The target is a glutaredoxin family protein from Alicyclobacillus: MAKVKVYASSTCVYCRKAKEFLKQNEVDYEEVDVMTEIGKHELEKLGFNVVPILLIDDQVIRGFNKVAIQEALHLDMTTP

The starting binder is a nanobody, numbered sequentially along its chain: EVQLVESGGGLVQAGGSLRLSCVASGITSIGAPMAWYRQPPGNERDWVATIAGGRTVYADSVKGRFTVSRDNAKNTLYLQMNSLEPEDTATYYCWDFMNGIWGQGTLVTVSS

Structure prediction before any mutation:
Amino acid sequence: MAKVKVYASSTCVYCRKAKEFLKQNEVDYEEVDVMTEIGKHELEKLGFNVVPILLIDDQVIRGFNKVAIQEALHLDMTTP
Amino acid sequence: EVQLVESGGGLVQAGGSLRLSCVASGITSIGAPMAWYRQPPGNERDWVATIAGGRTVYADSVKGRFTVSRDNAKNTLYLQMNSLEPEDTATYYCWDFMNGIWGQGTLVTVSS
């Protein structure tokens, strides 16, 4: 099973959508809250100033890119 | 369990070079996002460099002198440090963004 980490904030609509998508596909993930100083630092040193950012195994995905997330997780592609 | 073990630290004269290694165990690849940090004596841990997705990014203070690389076959992250200055004296740590873990650190002392 892929290891997943999500950098997110509570005020971010696409962060909520990304987390909902992961939950709907029964994918466990660790969340980093970028509203905290530690979480913000981590995001910045990863090279970003936007959320969501998803780490899926070796891959870094910027934003709620559903196709990229599905491919990284090896999920069956489905039409919305 | 993922573990990170740094090595290669030691005493070096100003202007010298060292190469640090960080060996990862319990992960299938060192290819995930990784970073080097350092903690000068009596100070906070400072970011040095990040390697992620084929990109490398460096703190301004080390740019042009330090190079991060990795060898996936050996599950090892490297930090090549050239033109060392006394201000580079610190304990150096590798950081795994995915697992949120630090190594034990390796001490680099740069004498004038």

The target's site combines a helical stretch (His41, Glu42, Lys45, Leu46), strand residues (Val4, Lys5, Tyr7, Leu55, Val60) and loop residues (Lys3, Gly47, Phe48, Asp57, Asp58). The nanobody meets it with CDR1, CDR2, CDR3 and part of its framework. All structures and outcomes here are computed, and no affinity has been measured. Each variant is compared with the template, meaning the best design so far.

Given P33L, the variant is expected to fall far short of the template in binding. Pro33 in CDR1 rests against the target's Leu46, Leu55 and Val60, while the leucine version has no reliable pose. Leucine is hydrophobic too, so proline's compact shape or its grip on the backbone may be what matters.

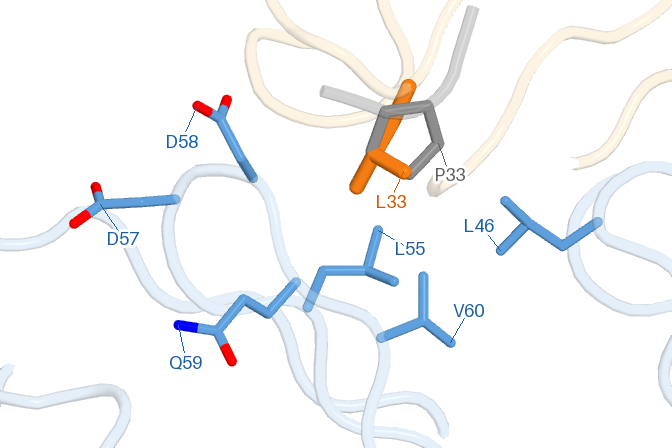
P33L beside the target's Leu46, Leu55 and Val60, with the old side chain in gray, the new one in orange and target residues in blue. Each close-up shows one of several predicted models, with close polar atoms joined by dashes; only those that persist from model to model count as bonds in the text.

When it comes to M98Q, predicted binding gets worse. Met98 in CDR3 lies against the target's Lys3, Val4, Leu55, Ile56 and Asp57. Glutamine hydrogen-bonds to the backbone of Lys3, Leu55 and Asp57 but keeps only the packing with Lys3. Those bonds apparently do not repay the lost nonpolar contact.

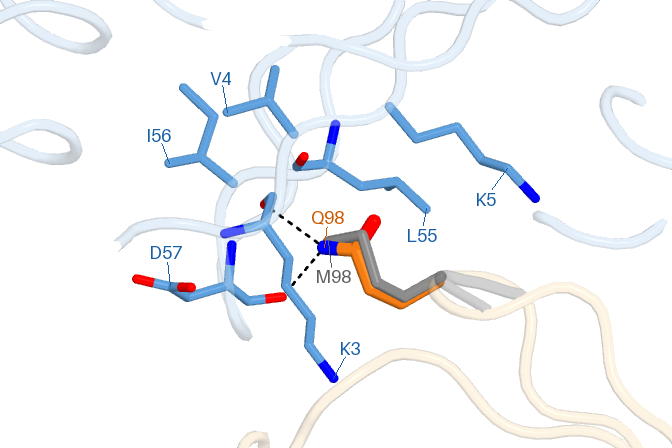
M98Q with the target's Lys3, Val4, Leu55, Ile56 and Asp57.

The predicted consequence of M98L is stronger binding. Leucine keeps methionine's contacts except Ile56, although the binder's Asn99 stops packing against the target's Lys3. A less flexible hydrophobic side chain may fill this spot at lower entropic cost. M98L becomes the template.

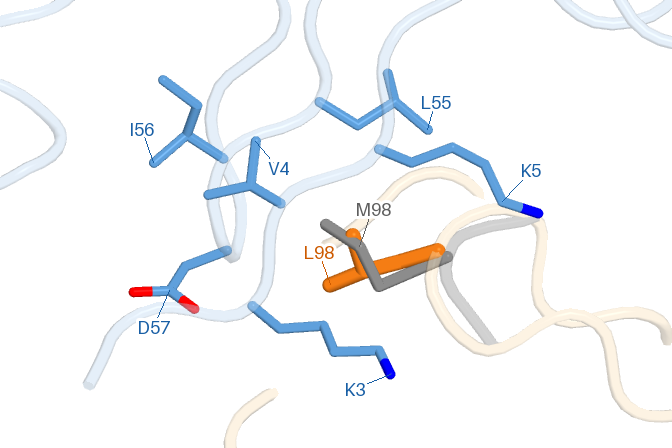
M98L among the target's Lys3, Val4, Leu55, Ile56 and Asp57.

After T50W, modelled binding deteriorates sharply. Thr50 in CDR2 touches the target's Lys45 and hydrogen-bonds to its backbone. Tryptophan removes the hydroxyl and probably needs too much room, and no convincing complex emerges.

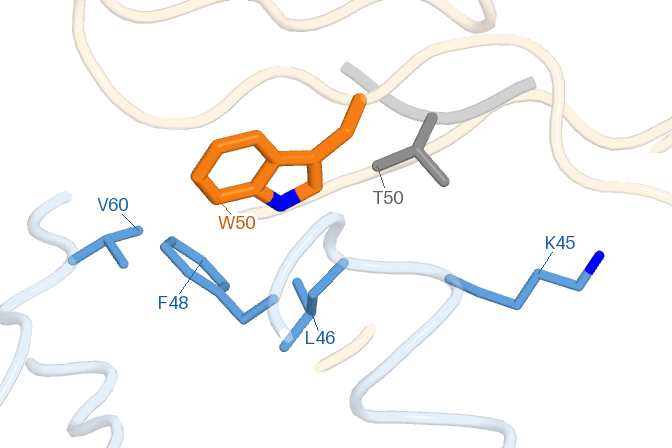
T50W near the target's Lys45, Leu46 and Phe48.

The A32K variant looks, in prediction, like a worse binder than the template. In this template, Ala32 of CDR1 only grazes the target's Asp57 and Asp58. Lysine could in principle pair with either acid, but it stays just as marginal and forms no salt bridge.

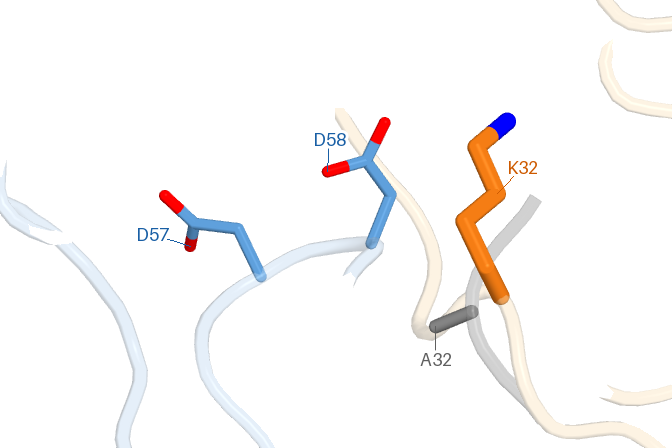
A32K beside the target's Asp57 and Asp58.

For A32P, the model expects binding to hold. Proline sits more snugly against the same two aspartates, while the binder's Thr50 loses its packing with the target's Lys45, as it also does with A32K. With no net benefit, Ala32 stays.

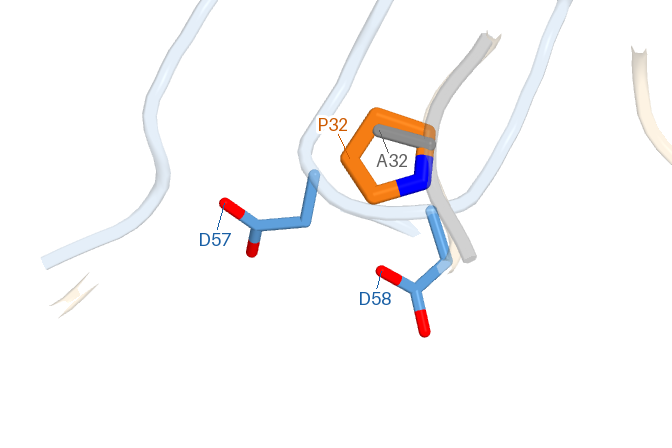
A32P next to the target's Asp57 and Asp58.

Given F97S, binding is expected to drop far below the template's. Phe97 in CDR3 lays its ring against the target's Glu42, Lys45 and Leu46, and its backbone hydrogen-bonds to Lys5. Small, polar serine cannot supply that surface, which may be why the variant finds no dependable pose.

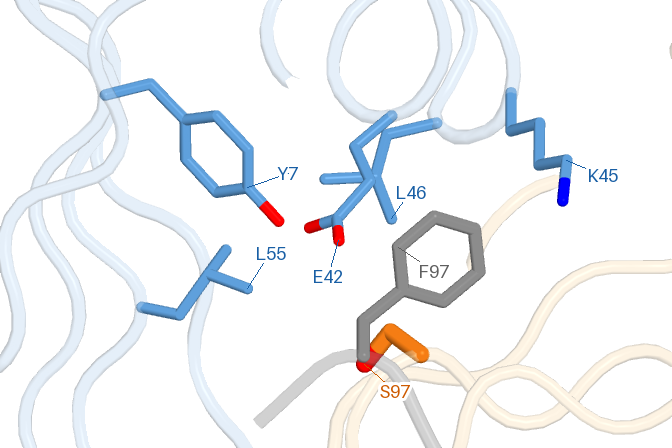
F97S with the target's Glu42, Lys45 and Leu46.

As for F97W, predicted binding gets much worse. Tryptophan keeps the ring's partners, reaches the target's Leu55 and hydrogen-bonds to Tyr7, but the backbone bond to Lys5 disappears. The binder's Arg55 and Val57 gain contacts, while its Pro33 loses the target's Leu46 and Val60 and its Tyr37 loses a hydrogen bond to His41. The larger ring seems to shift the whole interface.

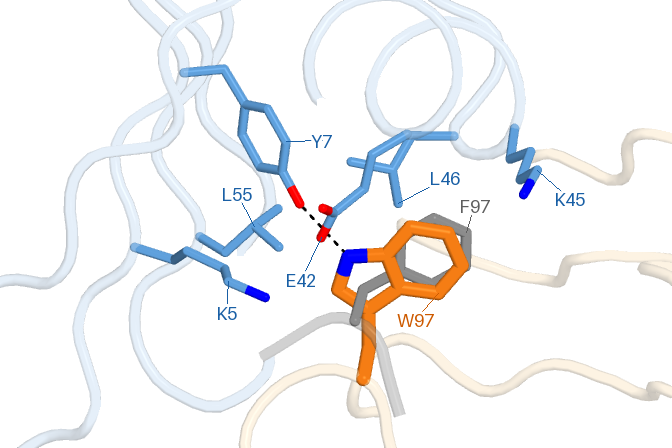
F97W among the target's Lys5, Tyr7, Glu42, Lys45, Leu46 and Leu55.

The computed consequence of G100E is weakened binding. Gly100 in CDR3 hardly meets the target's Lys5. Glutamate forms a salt bridge with that lysine but also approaches the target's Glu30, and the binder's Tyr37 loses its bond to His41. Repulsion and the lost bond may outweigh the new pairing.

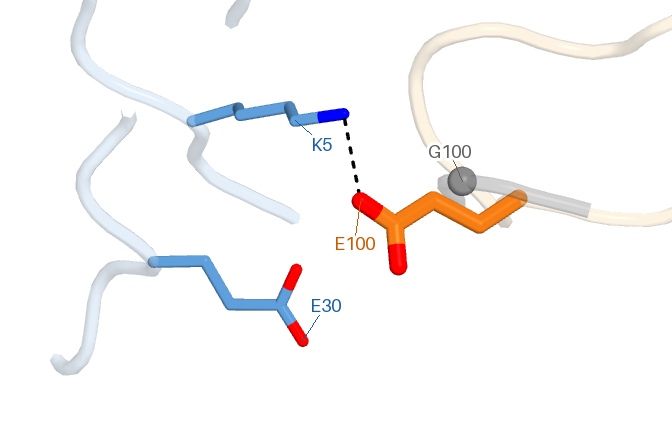
G100E with the target's Lys5 and Glu30.

Predicted binding after L98T declines. Threonine still touches the target's Lys3 and Leu55 and hydrogen-bonds to the Asp57 backbone, but gives up packing with Val4 and Asp57. As with glutamine, a polar bond seems a poor trade for hydrophobic coverage.

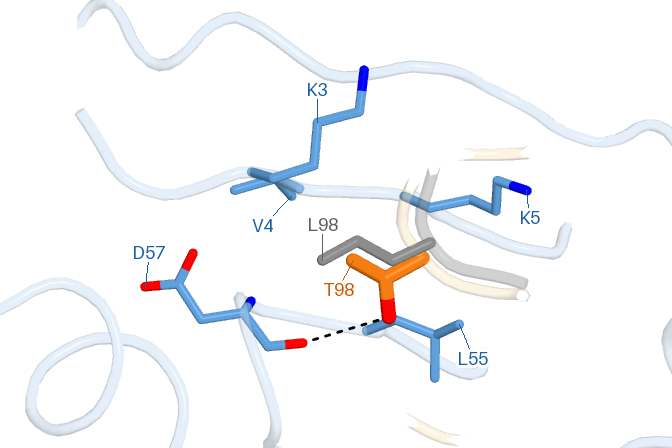
L98T with the target's Lys3, Val4, Leu55 and Asp57.

The A32G variant looks like a better binder than the template in the model. Where alanine merely brushes the target's aspartates, glycine makes a backbone hydrogen bond to Asp58, a bond the starting design also has. Dropping the methyl group may help the loop settle there. Thr50 again loses its packing, so that loss cannot explain the differing results at position 32. A32G joins the template.

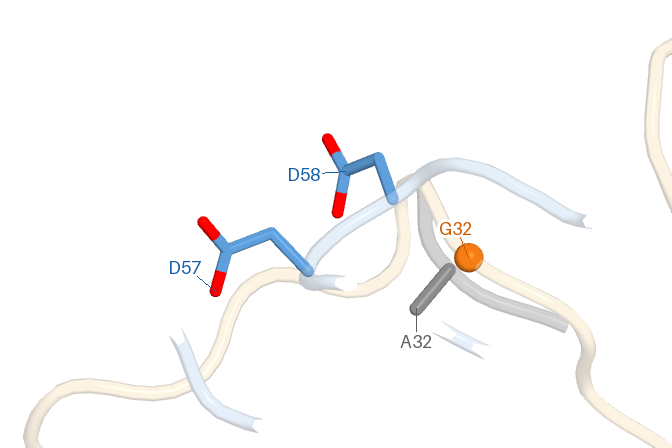
A32G alongside the target's Asp57 and Asp58.

For V57D, the model expects binding to rise. Neither valine nor aspartate at this CDR2 position of the binder makes lasting contact with the target, so the contacts do not explain the gain. The substitution is carried forward with M98L and A32G.

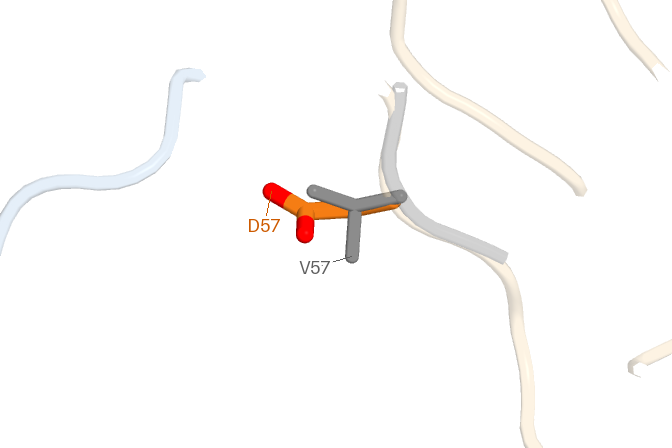
V57D, with no target residue close enough to be drawn.

Given L98W, the variant is expected to bind far less well than the template. Leucine's contacts with the target's Lys3, Val4, Leu55 and Asp57 give way to a complex that cannot be placed reliably. The double ring is probably too bulky.

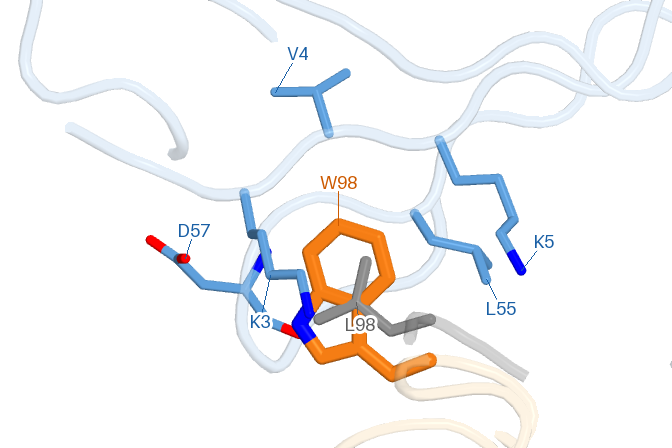
L98W against the target's Lys3, Val4, Leu55 and Asp57.

When P33L is made on the current template, predicted binding gets much worse. Proline still touches the target's Leu46, Leu55 and Val60, and leucine again leaves the pose uncertain. A neighboring glycine evidently does not make the swap tolerable.

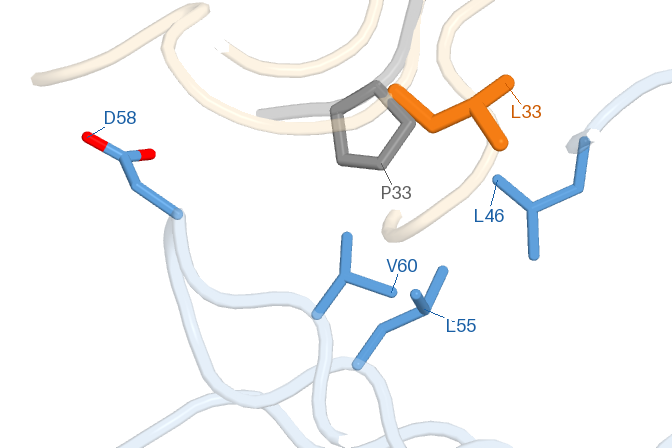
P33L laid onto the earlier design's pose, with the target's Leu46, Leu55 and Val60.

The expected consequence of F97L is greatly weakened binding. No trustworthy pose remains once the ring against the target's Glu42, Lys45 and Leu46 is replaced. Hydrophobicity alone seems insufficient without phenylalanine's size and flat shape.

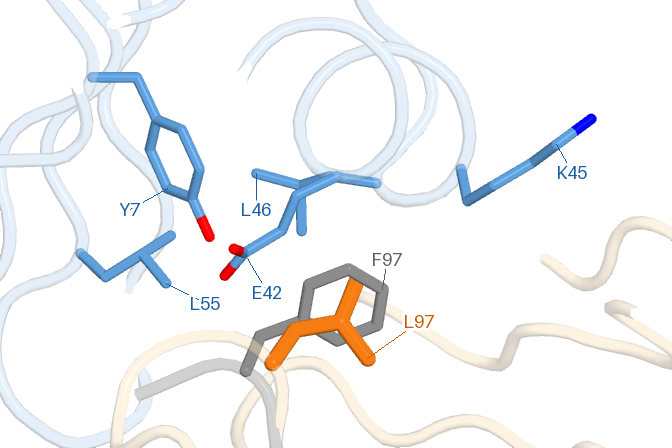
F97L laid onto the earlier design's pose, near the target's Glu42, Lys45 and Leu46.

Modelled binding after W95H deteriorates. Both tryptophan and histidine at this CDR3 position only skim the target's Glu42, so the contacts offer no explanation. Tryptophan might support the binder's own loop.

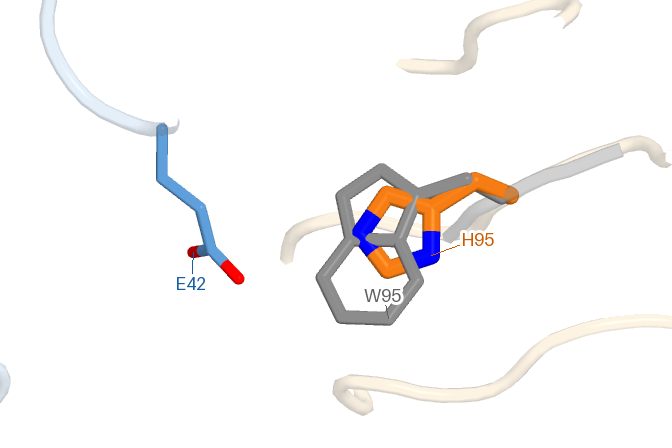
W95H near the target's Glu42.

The L98Y variant looks, by prediction, like a much worse binder than the template. Tyrosine hydrogen-bonds to the backbone of the target's Lys3 and keeps touching Lys3, Leu55 and Asp57, but loses Val4. Its ring may not seat as leucine does.

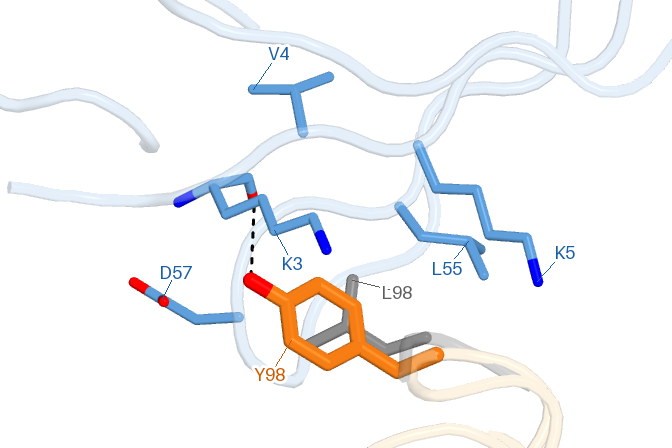
L98Y with the target's Lys3, Val4, Leu55 and Asp57.

For F97A, the model expects binding to fall steeply. A methyl group cannot span the target's Glu42, Lys45 and Leu46, and no credible pose is found. Since nonpolar alanine fares like serine, the missing ring is the likelier problem in both.

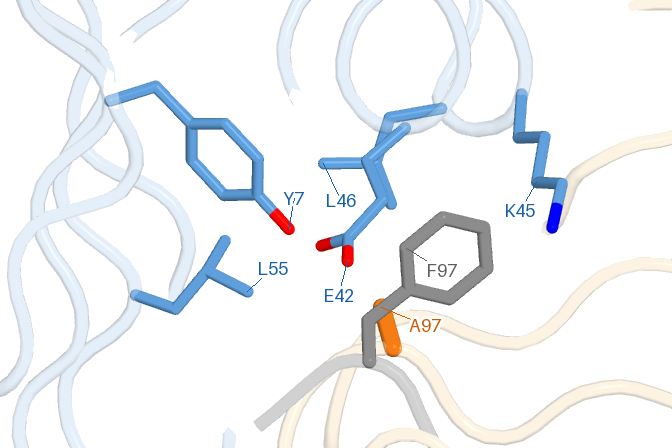
F97A facing the target's Glu42, Lys45 and Leu46.

Given L98F, the variant is expected to trail the template by a wide margin. Phenylalanine retains the target's Lys3 and Leu55 but loses Val4 and Asp57, and the binder's Phe97 parts from Glu42. An aromatic ring here appears to fit badly and disturb its neighbor.

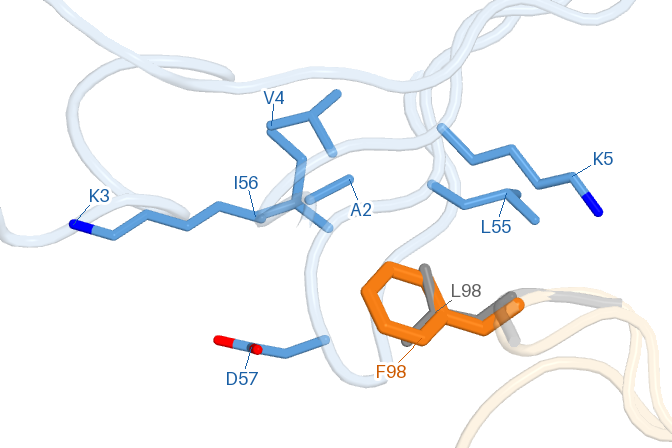
L98F among the target's Lys3, Val4, Leu55 and Asp57.

The best design combines A32G, V57D and M98L. It is predicted to bind far better than the starting nanobody, with a confidently modelled interface: EVQLVESGGGLVQAGGSLRLSCVASGITSIGGPMAWYRQPPGNERDWVATIAGGRTDYADSVKGRFTVSRDNAKNTLYLQMNSLEPEDTATYYCWDFLNGIWGQGTLVTVSS

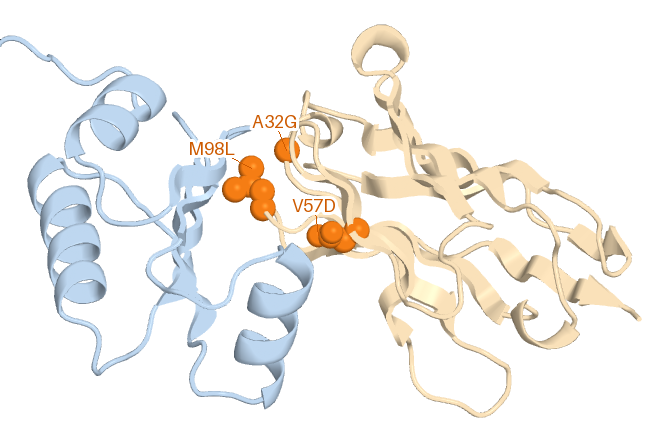
The final complex, with the target in pale blue, the binder in pale orange and side chains that differ from the start as orange spheres.

Against this target, the predictions favor a closely fitted hydrophobic center made of three binder residues. Pro33 covers the target's Leu46, Leu55 and Val60. Phe97 lies against Glu42, Lys45 and Leu46, and every replacement tried, smaller or larger, is predicted to be far worse. Position 98, facing Lys3, Val4, Leu55 and Asp57, wants a medium-sized aliphatic side chain, with leucine ahead of methionine.

Around that center, the predictions favor Gly32, whose backbone bonds to the target's Asp58, and the small Thr50, bonded to the Lys45 backbone. The binder's Tyr37, Trp47 and Arg55 also engage the target's His41, Lys45 and Leu46, respectively, though none is varied here. The binder's Asp57 and Trp95 are preferred for reasons the contacts do not reveal.

The predictions argue against leucine at 33, tryptophan at 50, polar or aromatic residues at 98, and charges at 32 or 100 that merely look complementary. On this surface, a new hydrogen bond or salt bridge is not expected to help if it costs the existing fit.